The target was holo-[acyl-carrier-protein] synthase from Spirochaetota: MIFGIGTDIAEVCRFEKWVKNPDMFMRFFNSAEIMEGGNISARCQHYAVRFAAKEAFSKALGTGIAFDLKDVFITNEPGGKPVLNVQGTAKKLLEEKAGLGYNIHVSLSHEKEYALAFVIIETDIKTDAEENEGIWL

The starting nanobody, numbered sequentially along its chain, was: QVQLVESGGGLVQAGGSLRLSCAASRSISDLLLMGWYRQAPGKQRELVADILRNGDTNYADSVKGRFTIARDNAKNTAYLQMNSLKPEDTAVYYCNADPLYLSGPELWGQGTQVTVSS

Folding the sequences together gives this model.
Amino acid sequence: MIFGIGTDIAEVCRFEKWVKNPDMFMRFFNSAEIMEGGNISARCQHYAVRFAAKEAFSKALGTGIAFDLKDVFITNEPGGKPVLNVQGTAKKLLEEKAGLGYNIHVSLSHEKEYALAFVIIETDIKTDAEENEGIWL
Amino acid sequence: QVQLVESGGGLVQAGGSLRLSCAASRSISDLLLMGWYRQAPGKQRELVADILRNGDTNYADSVKGRFTIARDNAKNTAYLQMNSLKPEDTAVYYCNADPLYLSGPELWGQGTQVTVSS
């Protein structure tokens, strides 16, 4: 069952000031997300889409950003498929809201000016409304 | 829209203290980051200190141990306590903020002058 859906669009140029101060990325991004090297444009796109993923997750969860941003992070499977990972404070909040049998799906896209993330949270636990759907009173 | 207004600047002798304030027109709980930058004549604007929504702080090496940043959500205000001031701290100090969701505009105050005489 779909627990929630979230999407976010981030303006790539907002990350230029952070690229000029690399310590800022360590405050918001998991170490797995840190890009070593690359030109300013590539670095801005890299971080913009990953920040959008954190925001999209917060919307899919329905809480907004109520967790440490480093606790929600993107890694890639062999072949490049993005995976949204959750740990620490974000994982605790997710388990409270969606239970233990969740699955998270993410899709990322970017252009020169904008980055987009789309997140779906699935759960295997039926809601009270779904349990009652077969009974009309 | 949030507006930022700095106060607390002025003239002080070396070794003295000042406390800068940045008042926001609305709740600062919706700000990811608040901070202070400074610009001396003929120099580039530089980060002095910042504070995240979660309370995490960062300081420029030149001010560590002398300056303390704090935010008070109840008063919609951020503070920069500046102790043991040196002539090289002389600059215009600017309050800066980023919204919680970065799709909103970055915010800047008008600046307040700090002058440290030897």
């Amino acid at each position: 069952m779909i627990f929630g859906i979230g999407t976010d669009i981030a303006e790539v140029c907002r990350f230029e000031k952070w690229v000029k101060n690399p310590d800022m990325f360590m405050r918001f991004f998991n170490s797995a997300e840190i890009m070593e090297g690359g030109n300013i444009s590539a670095r801005c796109q890299h971080y913009a889409v990953r920040f959008a993923a954190k925001e999209a997750f917060s919307k899919a969860l329905g809480t907004g950003i109520a967790f440490d941003l480093k606790d929600v992070f993107i890694t890639n499977e062999p072949g490049g498929k993005p995976v949204l990972n959750v740990q620490g404070t974000a994982k605790k909040l997710l388990e409270e809201k969606a239970g233990l049998g969740y699955n998270i799906h993410v899709s990322l896209s970017h252009e020169k000016e904008y980055a987009l993330a789309f997140v779906i949270i699935e759960t295997d636990i039926k809601t009270d409304a779904e349990e009652n759907e077969g009974i009309w009173l | 829209q949030v507006q930022l207004v700095e106060s607390g600047g002025g003239l002080v002798q070396a070794g003295g203290s000042l406390r800068l304030s940045c008042a926001a027109s609305r709740s600062i709980s919706d700000l990811l980051l608040m901070g202070w930058y400074r610009q001396a004549p003929g120099k580039q604007r530089e980060l002095v200190a910042d504070i995240l929504r979660n309370g995490d702080t960062n300081y420029a090496d030149s001010v560590k141990g002398r300056f303390t940043i704090a935010r008070d959500n109840a008063k919609n205000t951020a503070y920069l306590q500046m102790n043991s001031l040196k002539p090289e701290d002389t600059a215009v100090y600017y309050c800066n903020a980023d919204p919680l969701y970065l799709s909103g505009p970055e915010l800047w105050g008008q600046g307040t002058q700090v002058t440290v005489s030897s």

All structures and binding effects here were predicted from computer-built interfaces, not measured.

## Mutant 1: P99→L/S103→T

The binder's P99 and S103, both in CDR3, only grazed the target's R14. Replacing them was predicted to reduce affinity, so the start remained the running best. The mutant could not be placed reliably on the target. Losing proline's rigidity may have loosened the loop, though neither mutation was tested alone.

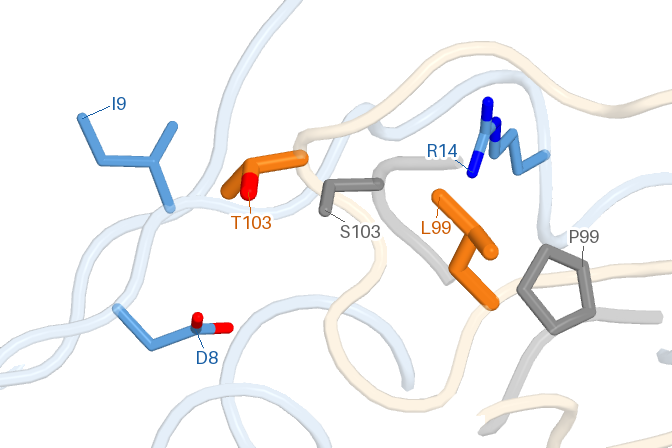
P99→L/S103→T near target D8, I9 and R14, with old side chains gray, new ones orange and target residues blue. Only one of the repeated predictions is pictured each time, with dashes for its possible hydrogen bonds; the text goes by what most predictions agree on, which may be fewer bonds.

## Mutant 2: L32→Y/S103→T

L32 in CDR1 rested against the target's F28, while S103 skimmed R14. This pair came out far behind in the prediction, again without a trustworthy binding mode. Tyrosine may have been too bulky beside F28, but S103→T was shared with the previous mutant and could also have contributed.

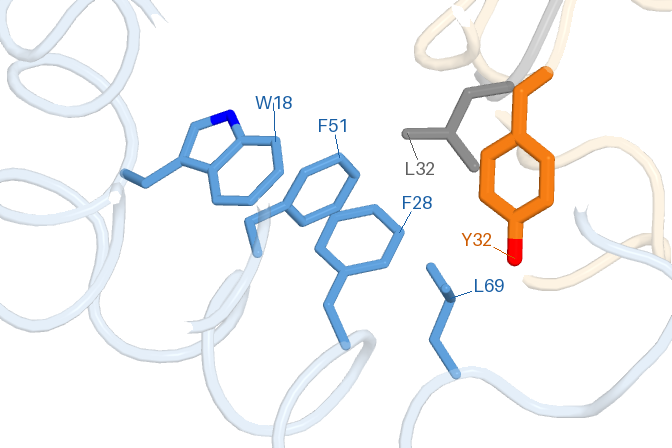
L32→Y with target W18, F28, F51 and L69.

## Mutant 3: L52→Y/P99→S

L52 in CDR2 lay against target R27 and F28, and P99 sat at the edge of R14. The predicted effect was strongly negative. No dependable complex emerged, so crowding by the tyrosine and a floppier CDR3 were only possible explanations.

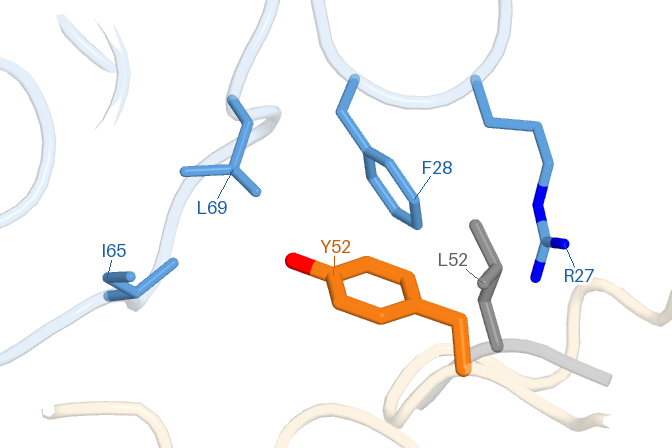
L52→Y with target R27, F28, I65 and L69.

## Mutant 4: L33→I/D50→G

L33 in CDR1 hardly reached the target's M24, whereas D50 in CDR2 formed a salt bridge with R27. The mutant was predicted to bind far better and became the running best.

I33 settled against target M24 and F25, and framework L47 reached N21 and M24. Both D50 and D56 lost their salt bridges to R27, and the backbone hydrogen bond to that arginine passed from D56 to T57. Removing the aspartate may have let the hydrophobic surfaces close up, outweighing the lost charge pairs.

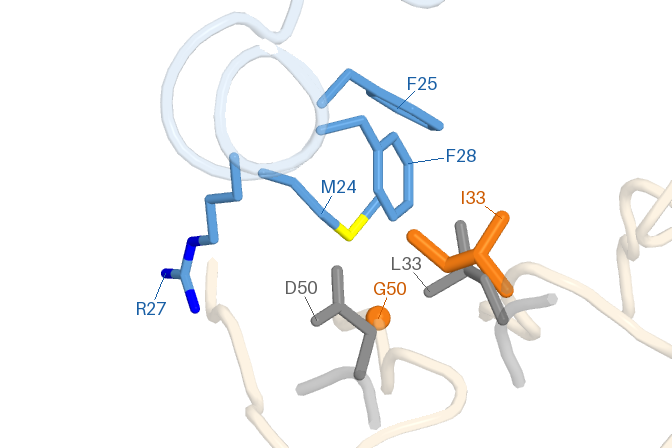
L33→I/D50→G with target M24, F25, R27 and F28.

## Mutant 5: P99→E/G104→Y

In CDR3, P99 brushed target R14 and G104 hydrogen-bonded to it through the backbone. The pair came out behind in the prediction. Y104 kept that bond but added nothing, and E99 found no stable partner despite the nearby arginine. Proline and glycine may have mattered mainly for loop shape.

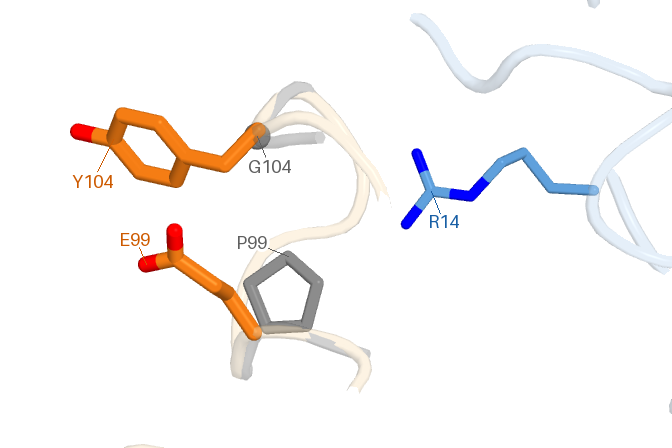
P99→E/G104→Y beside target R14.

## Mutant 6: D56→E/N58→Y

In CDR2, D56 now made only marginal contact with target R27, while N58 hydrogen-bonded to R27 and touched M24. These mutations were expected to enhance affinity and were carried forward. E56 restored a salt bridge to R27, plausibly thanks to its longer reach. Y58 gave up the hydrogen bond but spread its ring over D23 and M24.

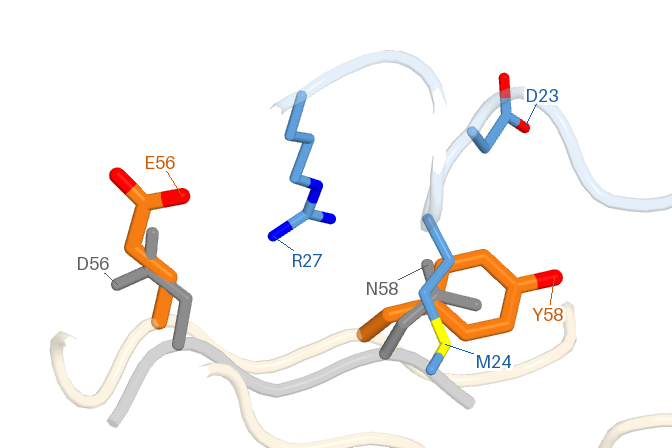
D56→E/N58→Y with target D23, M24 and R27.

## Mutant 7: L52→Q/P105→E

L52 leaned on target R27 and F28, and P105 in CDR3 was just within reach of R14. Predicted binding was much worse. Q52 retained only F28, E105 formed no salt bridge, and binder I33 lost target F25. A polar amide probably suited this greasy patch poorly, although losing the proline could also have cost something.

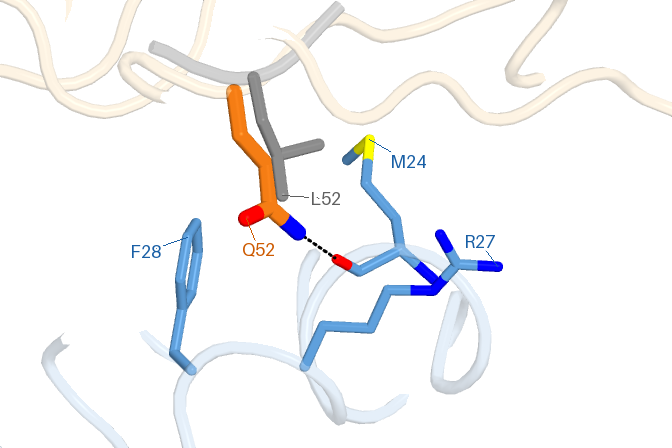
L52→Q with target M24, R27 and F28.

## Mutant 8: L32→Y/L102→R

L32 sat among the target's aromatic W18, F28 and F51. L102 in CDR3 nestled against R14, F15, W18 and F51, with backbone hydrogen bonds to R14 and E55. The mutant fell far behind in the prediction.

R102 lost nearly all those contacts, and Y32 kept F51 but traded W18 and F28 for I65. A positive charge likely fitted badly in an aromatic pocket bordered by R14.

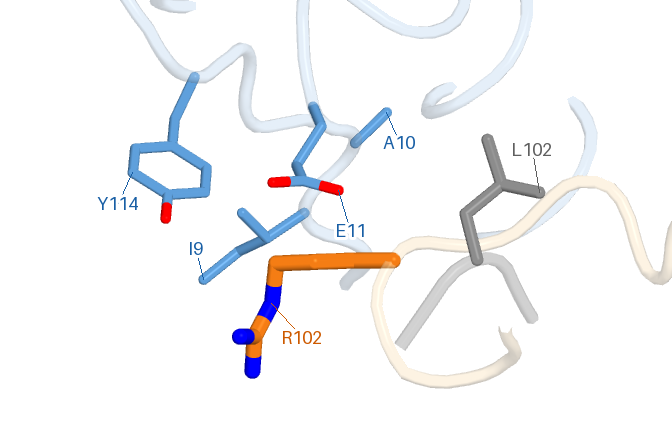
L102→R with target I9, A10, E11 and Y114, the old binder laid onto the new pose.

## Mutant 9: Y101→W/E106→N

In CDR3, Y101 touched target E55 and I65 and hydrogen-bonded to the I65 backbone. E106 lay along R14 and formed a salt bridge with K17. A large drop in affinity was predicted. W101 contacted E55 and K59 but lost I65, while N106 kept only a hydrogen bond to K17. Both the missing hydroxyl and the missing charge plausibly contributed.

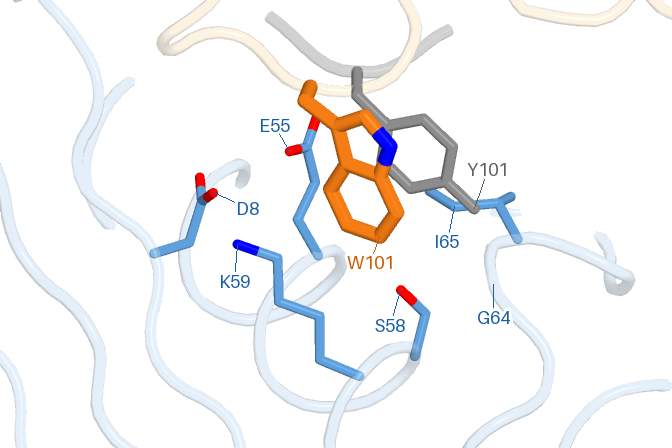
Y101→W with target D8, E55, S58, K59, G64 and I65.

## Mutant 10: N96→M/E106→V

Both CDR3 residues held the target's K17, N96 by a hydrogen bond and E106 by a salt bridge. The predicted effect was sharply negative, and the mutant's placement was uncertain. Two hydrophobic side chains would presumably have deprived the lysine of these polar partners.

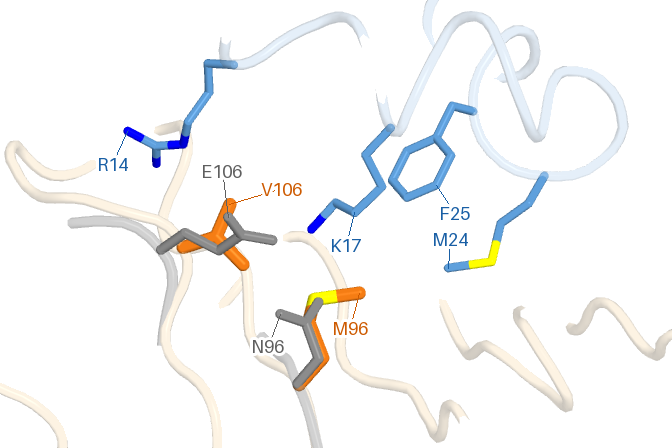
N96→M/E106→V with target R14, K17, M24 and F25, the mutant laid onto the earlier pose.

## Mutant 11: L102→M/E106→W

L102 occupied the target's aromatic pocket, and E106 paired with K17. This mutant was predicted to bind far worse. M102 still touched R14, F51 and E55 but lost F15, W18 and the backbone bond to R14. W106 contacted only R14. The lost salt bridge may have mattered as much as the poorer pocket fit.

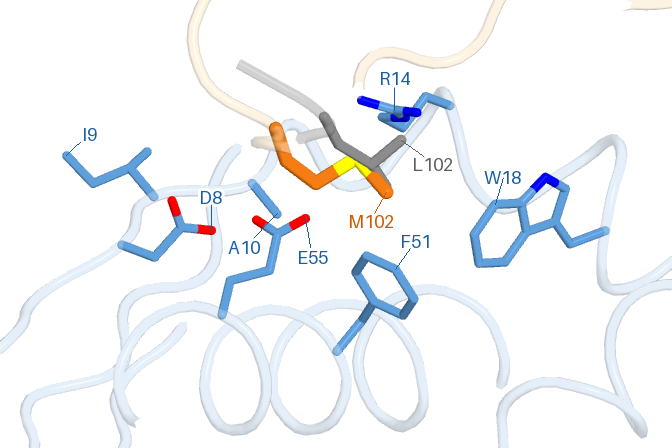
L102→M with target D8, I9, A10, R14, W18, F51 and E55.

## Mutant 12: Y58→N/L102→R

Y58 covered target D23 and M24, while L102 lay against R14, F15, W18 and F51. The combination was expected to reduce affinity greatly. The binder shifted, and N58 kept only M24. R102 left the pocket for a salt bridge with E55, close to the like-charged K59. That bridge apparently could not repay the lost hydrophobic contacts, including those of binder L32 with target W18 and F28.

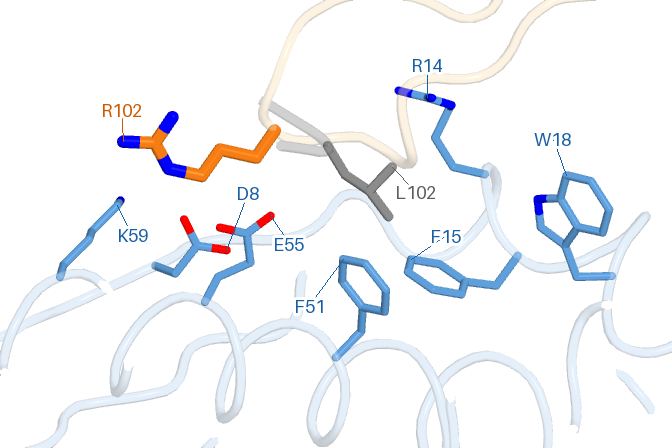
L102→R with target D8, R14, F15, W18, F51, E55 and K59.

## Mutant 13: L31→F/E106→D

L31 in CDR1 had no lasting contact with the target, and E106 engaged R14 and K17. The mutant came out ahead in the prediction and became the running best.

D106 preserved both interactions, and F31 still had no consistent partner. Elsewhere, binder I33 gained target W18, L32 traded W18 for L69, and Y101 added a backbone bond to E55, while Y37 lost K17 and L52 lost R27. The mutated residues' own contacts did not explain the gain, so a subtle repositioning may have been responsible.

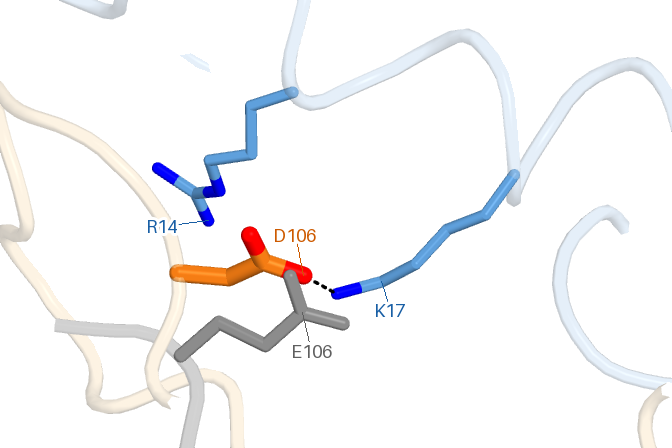
E106→D with target R14 and K17.

## Mutant 14: L52→I/D106→S

L52 now spanned target M24 and F28, and D106 held the salt bridge to K17. The predicted effect was negative. I52 kept only F28, and S106 scarcely reached R14 or K17. Losing the charge was a likely cause, consistent with every other neutral replacement at 106, though isoleucine's different branching may have added to it.

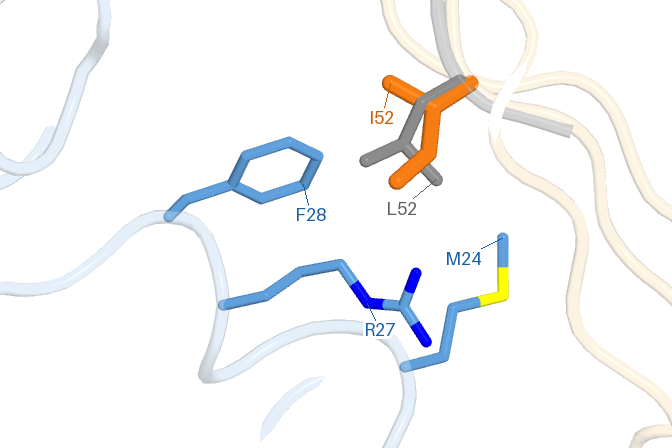
L52→I with target M24, R27 and F28.

## Mutant 15: L32→I/I51→V

L32 touched target F28, F51 and L69, and I51 in CDR2 just skirted M24. Predicted affinity was essentially unchanged, and the running best stayed. I32 kept all three contacts, V51 had no regular partner, and binder I33 lost target W18. Position 32 seemed to tolerate another aliphatic residue of the same size.

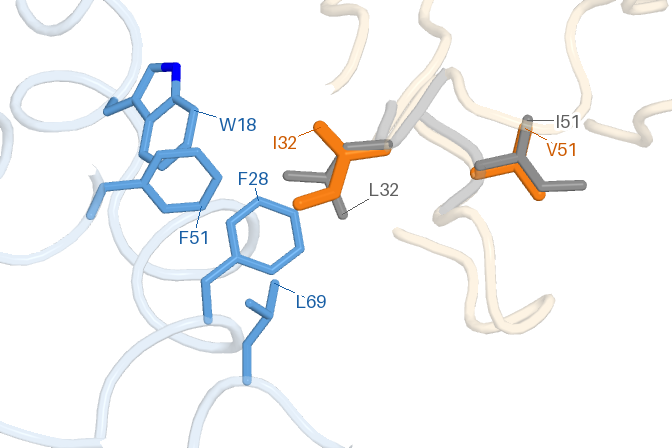
L32→I/I51→V with target W18, F28, F51 and L69.

## Mutant 16: L100→Q/Y101→W

In CDR3, L100 rested on target I65. Y101 lay against E55 and K59 and hydrogen-bonded to E55, S58 and the I65 backbone. The mutant was predicted to bind much worse.

Q100 still touched I65, but W101 contacted only K59 and G64 and lost all those bonds. Binder S103 also came away from target I9 and E11. As in mutant 9, tryptophan seemed unable to reproduce tyrosine's polar fit.

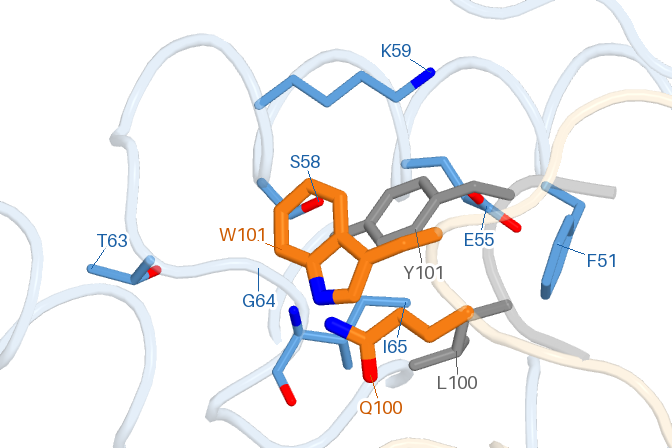
L100→Q/Y101→W with target F51, E55, S58, K59, T63, G64 and I65.

## What the predictions favor

The best design was mutant 13, carrying L31→F/L33→I/D50→G/D56→E/N58→Y/E106→D. It had a confidently modelled interface and was predicted to bind far better than the start.

Its sequence was: QVQLVESGGGLVQAGGSLRLSCAASRSISDFLIMGWYRQAPGKQRELVAGILRNGETYYADSVKGRFTIARDNAKNTAYLQMNSLKPEDTAVYYCNADPLYLSGPDLWGQGTQVTVSS

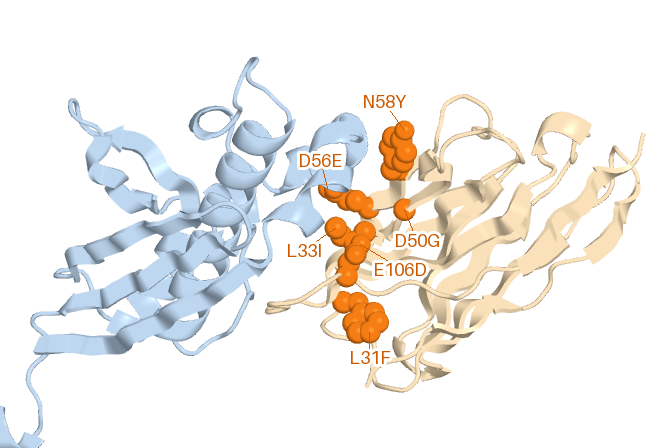
The whole final complex, with the target pale blue, the binder pale orange and side chains differing from the start as orange spheres.

Since mutations came in pairs, the preferences at individual positions are inferences. The predictions favor aliphatic residues against the target's hydrophobic face around W18, M24, F25, F28, F51 and L69: leucine or isoleucine at binder position 32, isoleucine at 33 and leucine at 52. Alongside these, they favor glycine at 50, glutamate at 56 to reach target R27, and tyrosine at 58 over D23 and M24.

In CDR3, they favor acidic residues at 98 and 106, supported by N96, facing the target's R14 and K17. They also favor tyrosine at 101 for its hydrogen bonds to target E55, S58 and I65, and leucine at 102, although its final contacts had narrowed to R14.

The changes to avoid, each seen only in mutants predicted to bind worse, were tyrosine at 32, tryptophan at 101, an uncharged residue at 106, and the tested replacements of L52, P99 and L102.